An arginine on an exposed β-strand marks the site of interest on this target, the UbiC transcription regulator-associated domain protein from Clostridium celatum. All structures and binding outcomes here come from computer prediction, not measurement.

The target: MLEFKIINASETIADMLKIEKDEFIYSIHRVRYVDDIPVVIEKTYIPLNLIPGMKLADVKGSIYSYIQDKLNLKIQSAHSTVRAYKSTDLDREYLELNLDEPVLEVERVAYLDNGKVFEYSFSRHRYDKFEFKAITVI

The starting 79-residue minibinder: SPYPERDLTFPFVFPFPDGSTRTVTVTLRAGERSTTVPVQLDDEWDAVIRVTWDPDADDGDDPLDRVEIDITTFRRPNH

Predicted starting complex, target first:
Amino acid sequence: MLEFKIINASETIADMLKIEKDEFIYSIHRVRYVDDIPVVIEKTYIPLNLIPGMKLADVKGSIYSYIQDKLNLKIQSAHSTVRAYKSTDLDREYLELNLDEPVLEVERVAYLDNGKVFEYSFSRHRYDKFEFKAITVI
Amino acid sequence: SPYPERDLTFPFVFPFPDGSTRTVTVTLRAGERSTTVPVQLDDEWDAVIRVTWDPDADDGDDPLDRVEIDITTFRRPNH
């Protein structure tokens, strides 16, 4: 876990979450591992007013289980855009990549069944470990 | 190049919470700018996968450098 905090939404993040600028959001930044290999860097933004009461333990567990099981909210859909990029210094540091190794970036917006956006995220994946997890919305 | 010069094939692996996976293979044909593939993932969820050639993308040698992939997953409308 690199970061878990509550912040005011910037204009760009607020637009994507369809909330007002300066509303409170969770800001979550983490590196995920599979078999001790760092495979993805995630930055996730979630509206506080829509998803109240989330603690660090919930983030380390399953955010989607918290939303669905604890809050009894129904996830309806997600849209993901995947593009390849040259790795940045941060990508190479966190994902243990060489200079000439690319990353796949996934920009994602996820919706509840009431049409509200509950998550806006970017994830940057090792090109050789990418597994499309958009279906984990289920 | 404004179009892919060869067929490009992408496997998409969809992991499910029970640990199973589904692989959907999508091919963008030479000379085509995009392809859109609807997929029935299971009894509740669908996906639409779109692969679009981007001639302006920052390039490398890998075909993945030149495409944009859009995937929408959604619950089918119920009655």

The binder's fifth strand pairs backbone to backbone with the target strand running from Gln76 to that arginine, Arg83. Each trial modifies the best design so far, the incumbent, and all changes are to binder residues.

Trial 1 makes Leu41Val in the third strand and Ala57Glu in a loop, neither position in steady contact with the target. The variant is predicted to bind neither more strongly nor more weakly. The new side chains also stay clear, which probably explains it.

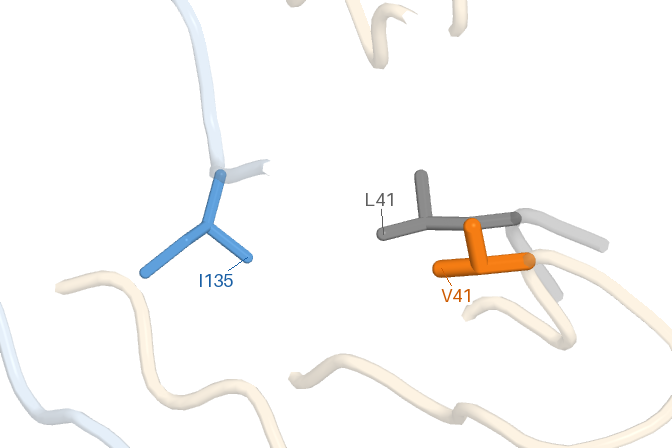
Leu41Val near target Ile135, with the old side chain gray, the new one orange and target residues blue. Throughout, dashed lines are the polar contacts of just the one model drawn; the description keeps to bonds found in a majority of the models.

Trial 2 is Glu68Phe. This fifth-strand glutamate lies against target Thr81 and forms a salt bridge with Arg83. Predicted binding stays level. The ring rests on Arg83, suggesting that contact with the arginine can stand in for charge pairing.

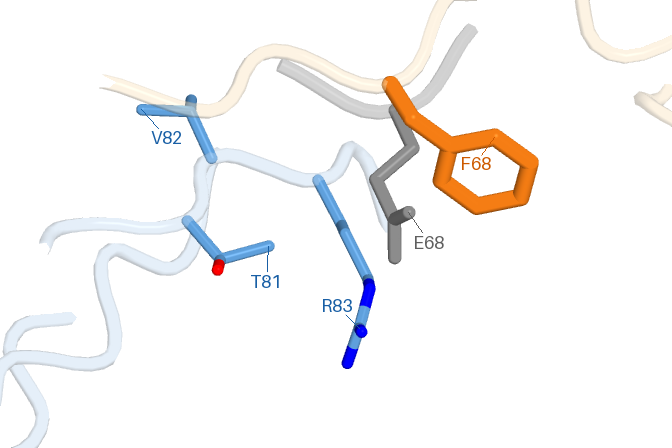
Glu68Phe with target Thr81, Val82 and Arg83.

Trial 3 combines Asp58Glu, Glu68Asp and Arg75Thr. Asp58 grazes target Lys86. Arg75, in the fifth strand, lies along target Lys74 and Gln76 and hydrogen-bonds to the Ile75 backbone. The prediction is probably a worse binder. Asp68 keeps the salt bridge, while Thr75 retains only backbone pairing with Gln76, making it the likeliest of the changes to be responsible.

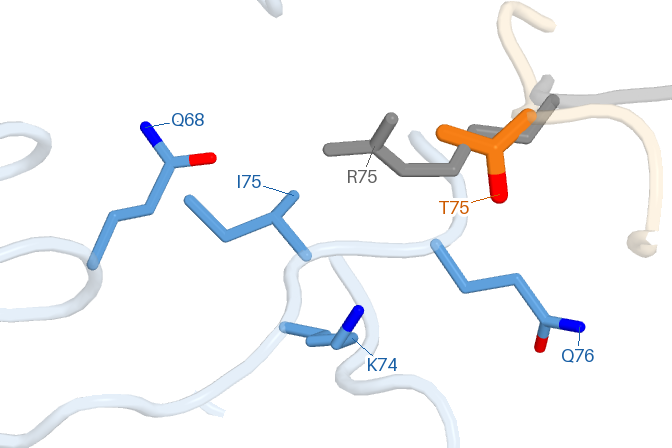
Arg75Thr with target Lys74, Ile75 and Gln76.

Trial 4 is Arg75Leu alone, removing a positive charge that sits close to target Lys74. This variant is the weaker binder in the prediction. Leucine still contacts Lys74 and Gln76 but loses the bond to Ile75, which seems to matter more than relieving the like-charge repulsion.

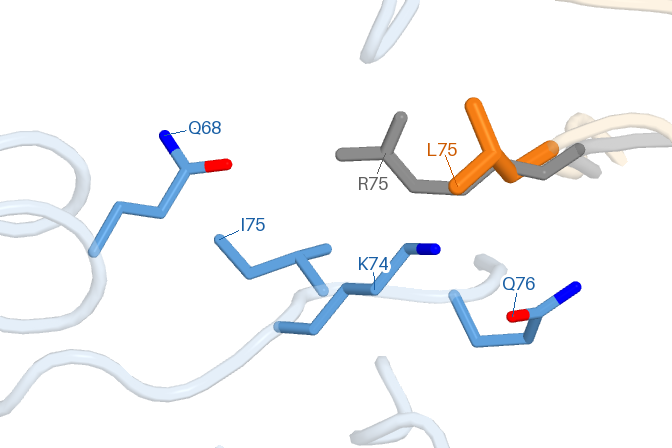
Arg75Leu with target Lys74, Ile75 and Gln76.

Trial 5 makes Val51Ala, at a fourth-strand position with no lasting target contact. Predicted binding rises, and this becomes the incumbent. Alanine does not reach the target either, so the contacts leave the gain unexplained.

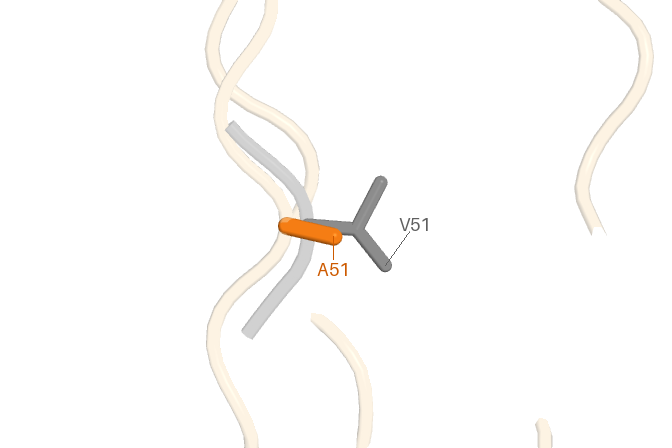
Val51Ala, with no target residue close enough to draw.

Trial 6 brings Pro15Gly, Ala57Leu and Glu68Met. First-strand Pro15 brushes target Glu131, Phe132, Lys133 and Val137, Ala57 is clear of the target, and Glu68 pairs with Arg83. The set is probably neutral for modelled binding. Gly15 makes backbone hydrogen bonds to target Ile135 and Val137, and Leu57 skims Arg83. Met68 covers Thr81 and Arg83, again suggesting the charge is dispensable.

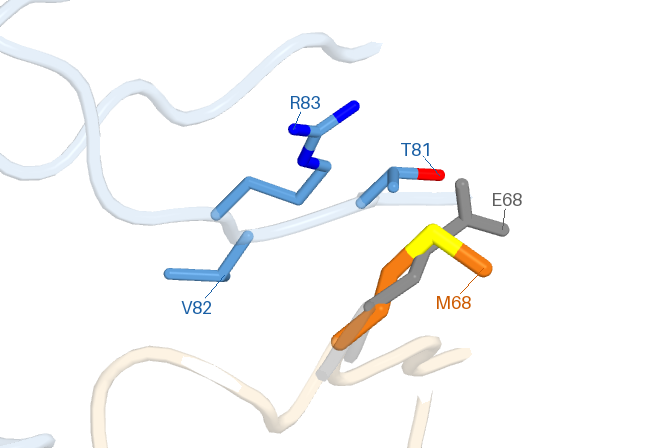
Glu68Met with target Thr81, Val82 and Arg83.

Trial 7 is Thr72Ser, at a fifth-strand residue that hydrogen-bonds to target His79. The variant is predicted to be neither stronger nor weaker. Serine keeps the bond, so the methyl group apparently adds little.

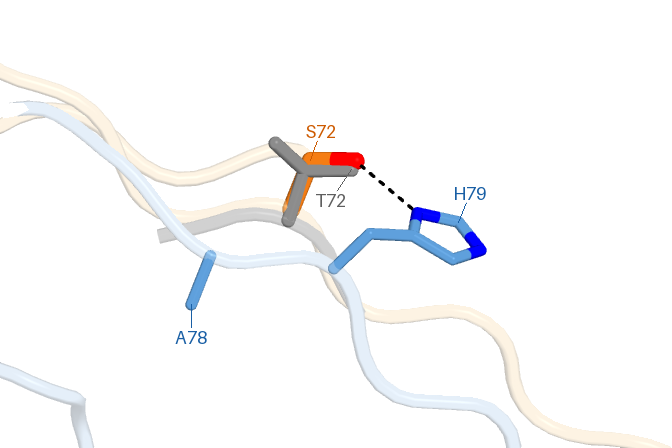
Thr72Ser with target Ala78 and His79.

Trial 8 tries Arg75Asn, where arginine reaches across target Lys74, Ile75 and Gln76. Computed binding drops. Only backbone pairing with Gln76 survives. Asparagine is polar but presumably too short to make arginine's contacts.

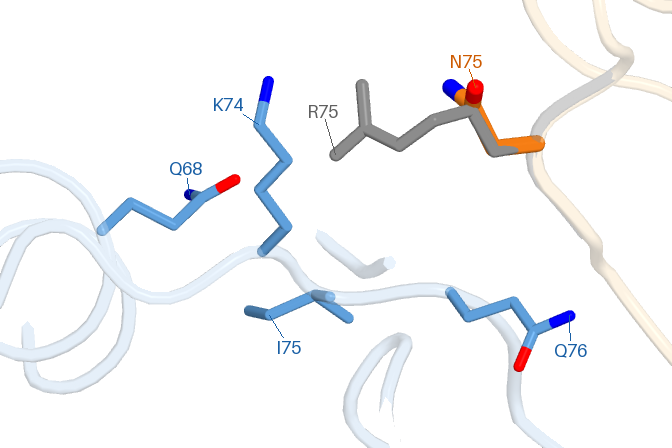
Arg75Asn with target Lys74, Ile75 and Gln76.

Trial 9 combines Pro15Phe, Leu41Tyr and Glu68Val. Pro15 lightly meets the target around Lys133, Leu41 now grazes target Ala134 and Thr136, and Glu68 lies on Arg83. The prediction points to a much worse binder. Phe15 rests on Lys133, Tyr41 makes no steady contact, and Val68 only skims the target strand. Hydrogen bonds from binder Val13 to target Phe132 and binder Thr72 to target His79 vanish, suggesting a broad disturbance that cannot be pinned on one change.

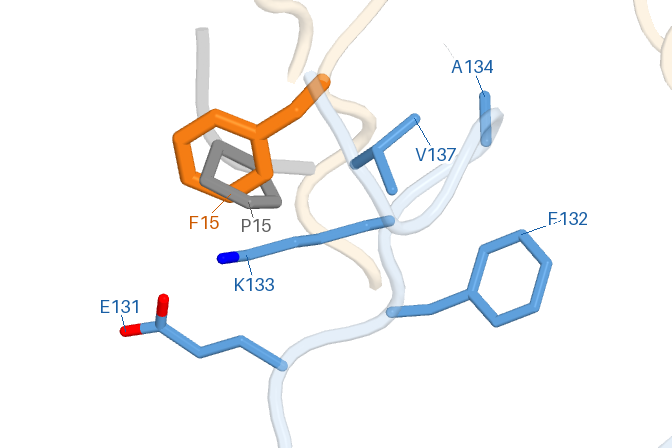
Pro15Phe with target Glu131, Phe132, Lys133, Ala134 and Val137.

Trial 10 pairs Thr72Ile with Phe74Val. Thr72 bonds to target His79, and Phe74 covers target Ser77. The variant is predicted to be far weaker, and cannot be placed reliably on the target. Losing the hydroxyl, the ring or both could be responsible.

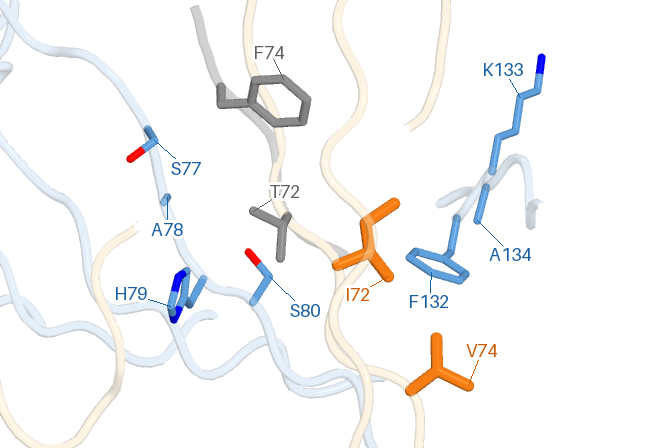
Thr72Ile and Phe74Val with target Ser77, Ala78, His79 and Ser80.

Trial 11 makes Phe12Leu in the first strand, Ser20Gly in the second and Arg66Gly in a loop, all without steady target contacts. Predicted binding rises, giving a new incumbent. The new residues stay clear too, but binder Pro63 now meets target Ala84 and Pro102, and binder Leu64 takes over from Ile69 against target Val82. Perhaps the nearby glycine lets this loop settle, though no variant isolates it.

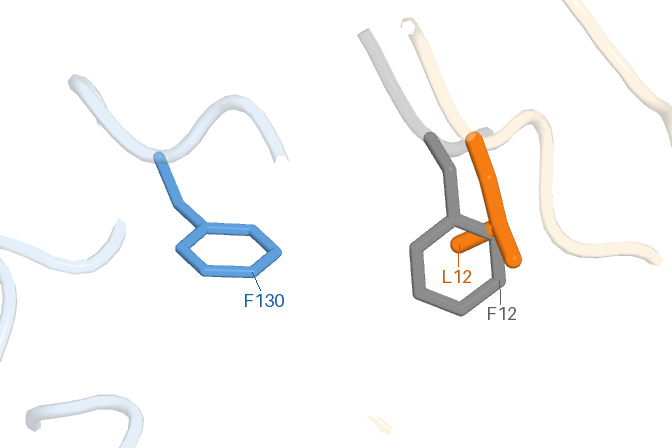
Phe12Leu near target Phe130.

Trial 12 brings Pro17Leu, Asp42Asn and Leu64Pro. Loop residue Pro17 touches target Thr136, third-strand Asp42 has no steady partner, and Leu64 nestles against target Val82, Arg83, Ala84 and Leu104. Computationally, this is probably a worse binder. Leu17 reaches target Val137 and Ile138, but Pro64 loses contact and binder Pro63 leaves Ala84. Uncovering that largely hydrophobic patch is a plausible cause.

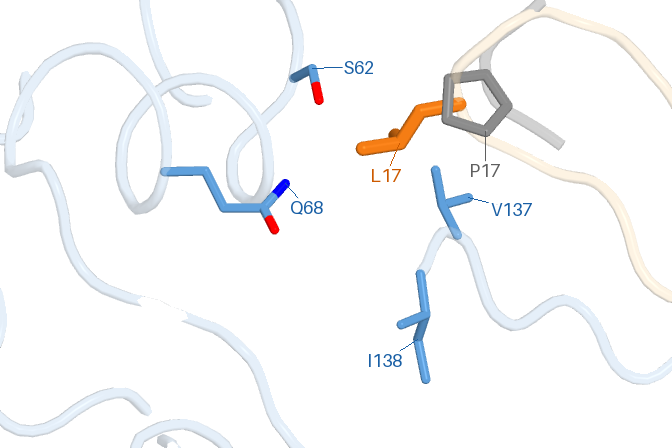
Pro17Leu with target Val137 and Ile138, the old binder overlaid on the new pose.

Trial 13 combines Glu44Lys, Leu64Glu and Asp70Pro. Glu44 brushes target Ile138, Leu64 covers the hydrophobic patch, and fifth-strand Asp70 hydrogen-bonds to target His79 and Thr81. The variant is a far weaker binder by prediction, with no dependable docked arrangement. A charge on that patch and a proline in the pairing strand are both credible culprits.

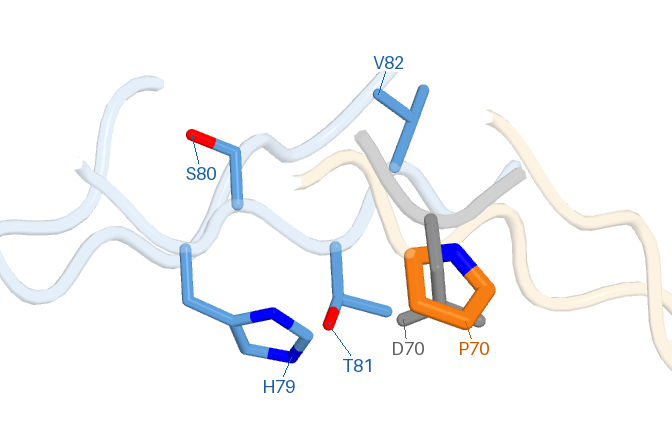
Asp70Pro with target His79, Ser80, Thr81 and Val82.

Trial 14 makes Ile71Asn and Arg75Met. Ile71 pairs its backbone with target Ser80 and leans on Phe132, while Arg75 bonds to target Ile75. Predicted binding drops steeply, and the binder's placement is uncertain. Asparagine is a poor match for an aromatic neighbour, and methionine lacks arginine's hydrogen-bond donors, so either may contribute.

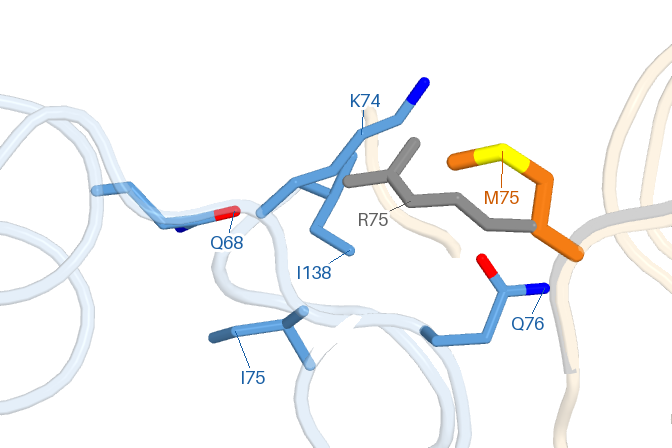
Arg75Met with target Lys74, Ile75 and Gln76, the variant overlaid on the earlier pose.

Trial 15 changes the first strand with Val13Ile and Phe14Tyr. Val13 touches target Glu131 and pairs with the Phe132 backbone, and Phe14 sits against target Phe132 and Ala134. The modelled result is a much worse binder. The pose shifts, both positions lose contact, and binder Pro63 and Leu64 lose contacts too. This spot may have little room for extra bulk or a hydroxyl.

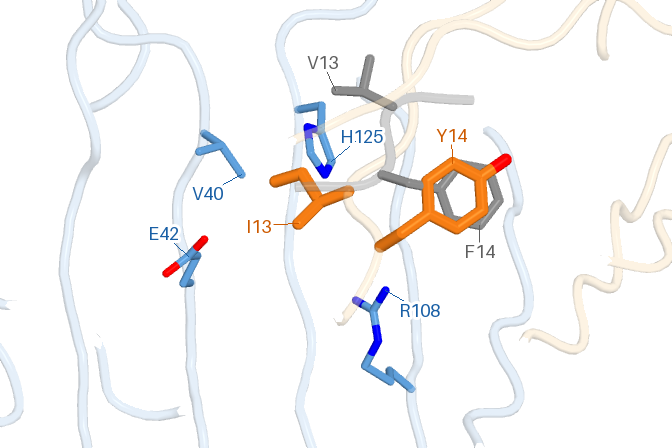
Val13Ile and Phe14Tyr with target Val40, Glu42, Arg108 and His125, the old binder overlaid on the new pose.

Trial 16 brings Asp61Glu, Thr73Ser and Arg75Gly. Asp61 grazes target Asp100 and Pro102, Thr73 pairs with the target's Ala78 backbone, and Arg75 spans target Lys74 to Gln76. The variant is predicted to be far weaker and finds no trustworthy pose. Losing arginine fits the earlier results, and serine and glycine may also loosen the strand.

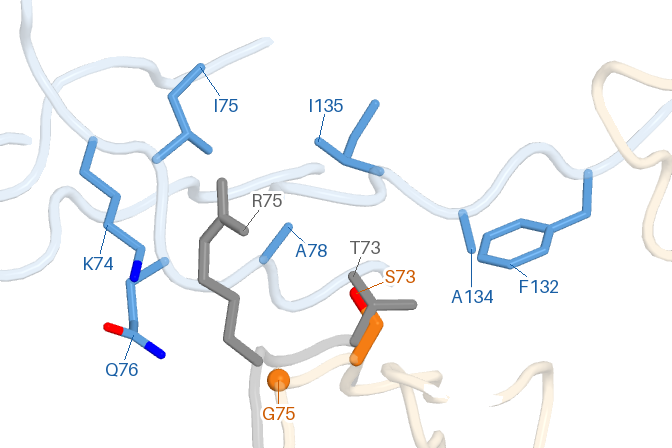
Thr73Ser and Arg75Gly with target Lys74, Ile75, Gln76 and Ala78.

Trial 17 pairs Pro2Glu, near the N-terminus, with Asp42Asn. Neither old residue steadily touches the target. Computed binding rises, and both changes join the incumbent. Asn42 grazes target Ile138, which binder Phe16 and Pro17 now contact, and binder Leu12 meets target Phe132, although a few other contacts lapse. A closer fit to the target's tail may explain the gain, but neither change is tested alone.

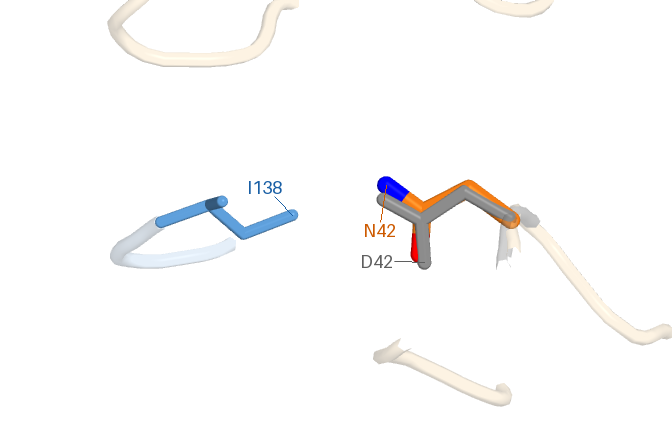
Asp42Asn with target Ile138.

Trial 18 is Glu68Gly, removing the side chain that lies over target Thr81 and Arg83. The prediction is a much worse binder. Glycine only skims Val82 and Arg83, and binder Pro63 leaves target Ala84 and Pro102. Since phenylalanine and methionine are tolerated, the likely cost is lost bulk or strand rigidity rather than charge.

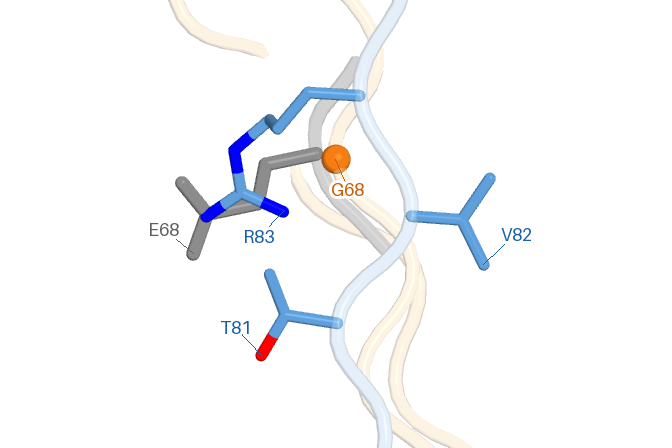
Glu68Gly with target Thr81, Val82 and Arg83.

Trial 19 makes Pro63Val and Arg75Glu. Pro63 fits against target Ala84, Pro102 and Leu104, and Arg75 bonds to target Ile75 beside Lys74. The variant is predicted to bind far more weakly, with no reliable placement. Glutamate might look like a partner for Lys74, but it cannot donate a hydrogen bond to a backbone carbonyl. Losing the proline may also unsettle the loop.

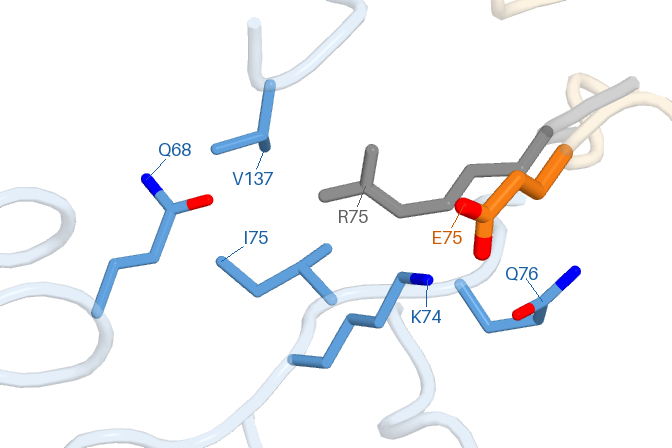
Arg75Glu with target Lys74, Ile75 and Gln76, the variant overlaid on the earlier pose.

The best design comes from trial 17 and carries Pro2Glu, Phe12Leu, Ser20Gly, Asp42Asn, Val51Ala and Arg66Gly. It is predicted to bind far better than the start, with a confidently modelled interface.

Its sequence: SEYPERDLTFPLVFPFPDGGTRTVTVTLRAGERSTTVPVQLNDEWDAVIRATWDPDADDGDDPLDGVEIDITTFRRPNH

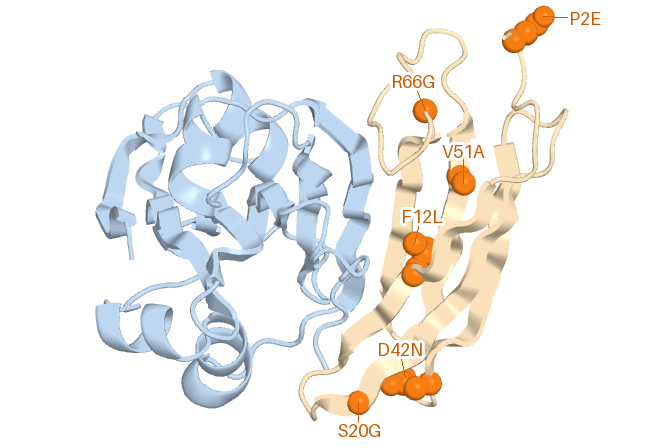
The final complex, with the target pale blue, the binder pale orange and side chains that differ from the start as orange spheres.

The predictions favor an intact binder strand paired along target Gln76 to Val82. At one end they favor binder Arg75, bonded to the target's Ile75 backbone despite the neighbouring lysine. At the other they favor a sizeable side chain at binder position 68 over target Arg83, whether glutamate, phenylalanine or methionine. Between these, threonine or serine at 72 serves target His79, and Asp70, Ile71 and Phe74 are worth keeping, though they are only changed in combination.

On the flanks, the favored design is hydrophobic. Binder Pro63 and Leu64 cover the target patch around Ala84 and Leu104, while binder Leu12, Phe14, Phe16, Pro17 and Trp45 meet the target's tail from Phe132 to Ile138. The predictions argue against replacing Arg75 or putting glycine at 68 and, less conclusively, against proline in the pairing strand, proline or charge at 64, and extra bulk at 13 and 14. All the predicted gains come from changing residues that had no steady target contact, so those positions are worth exploring while the direct contacts stay in place.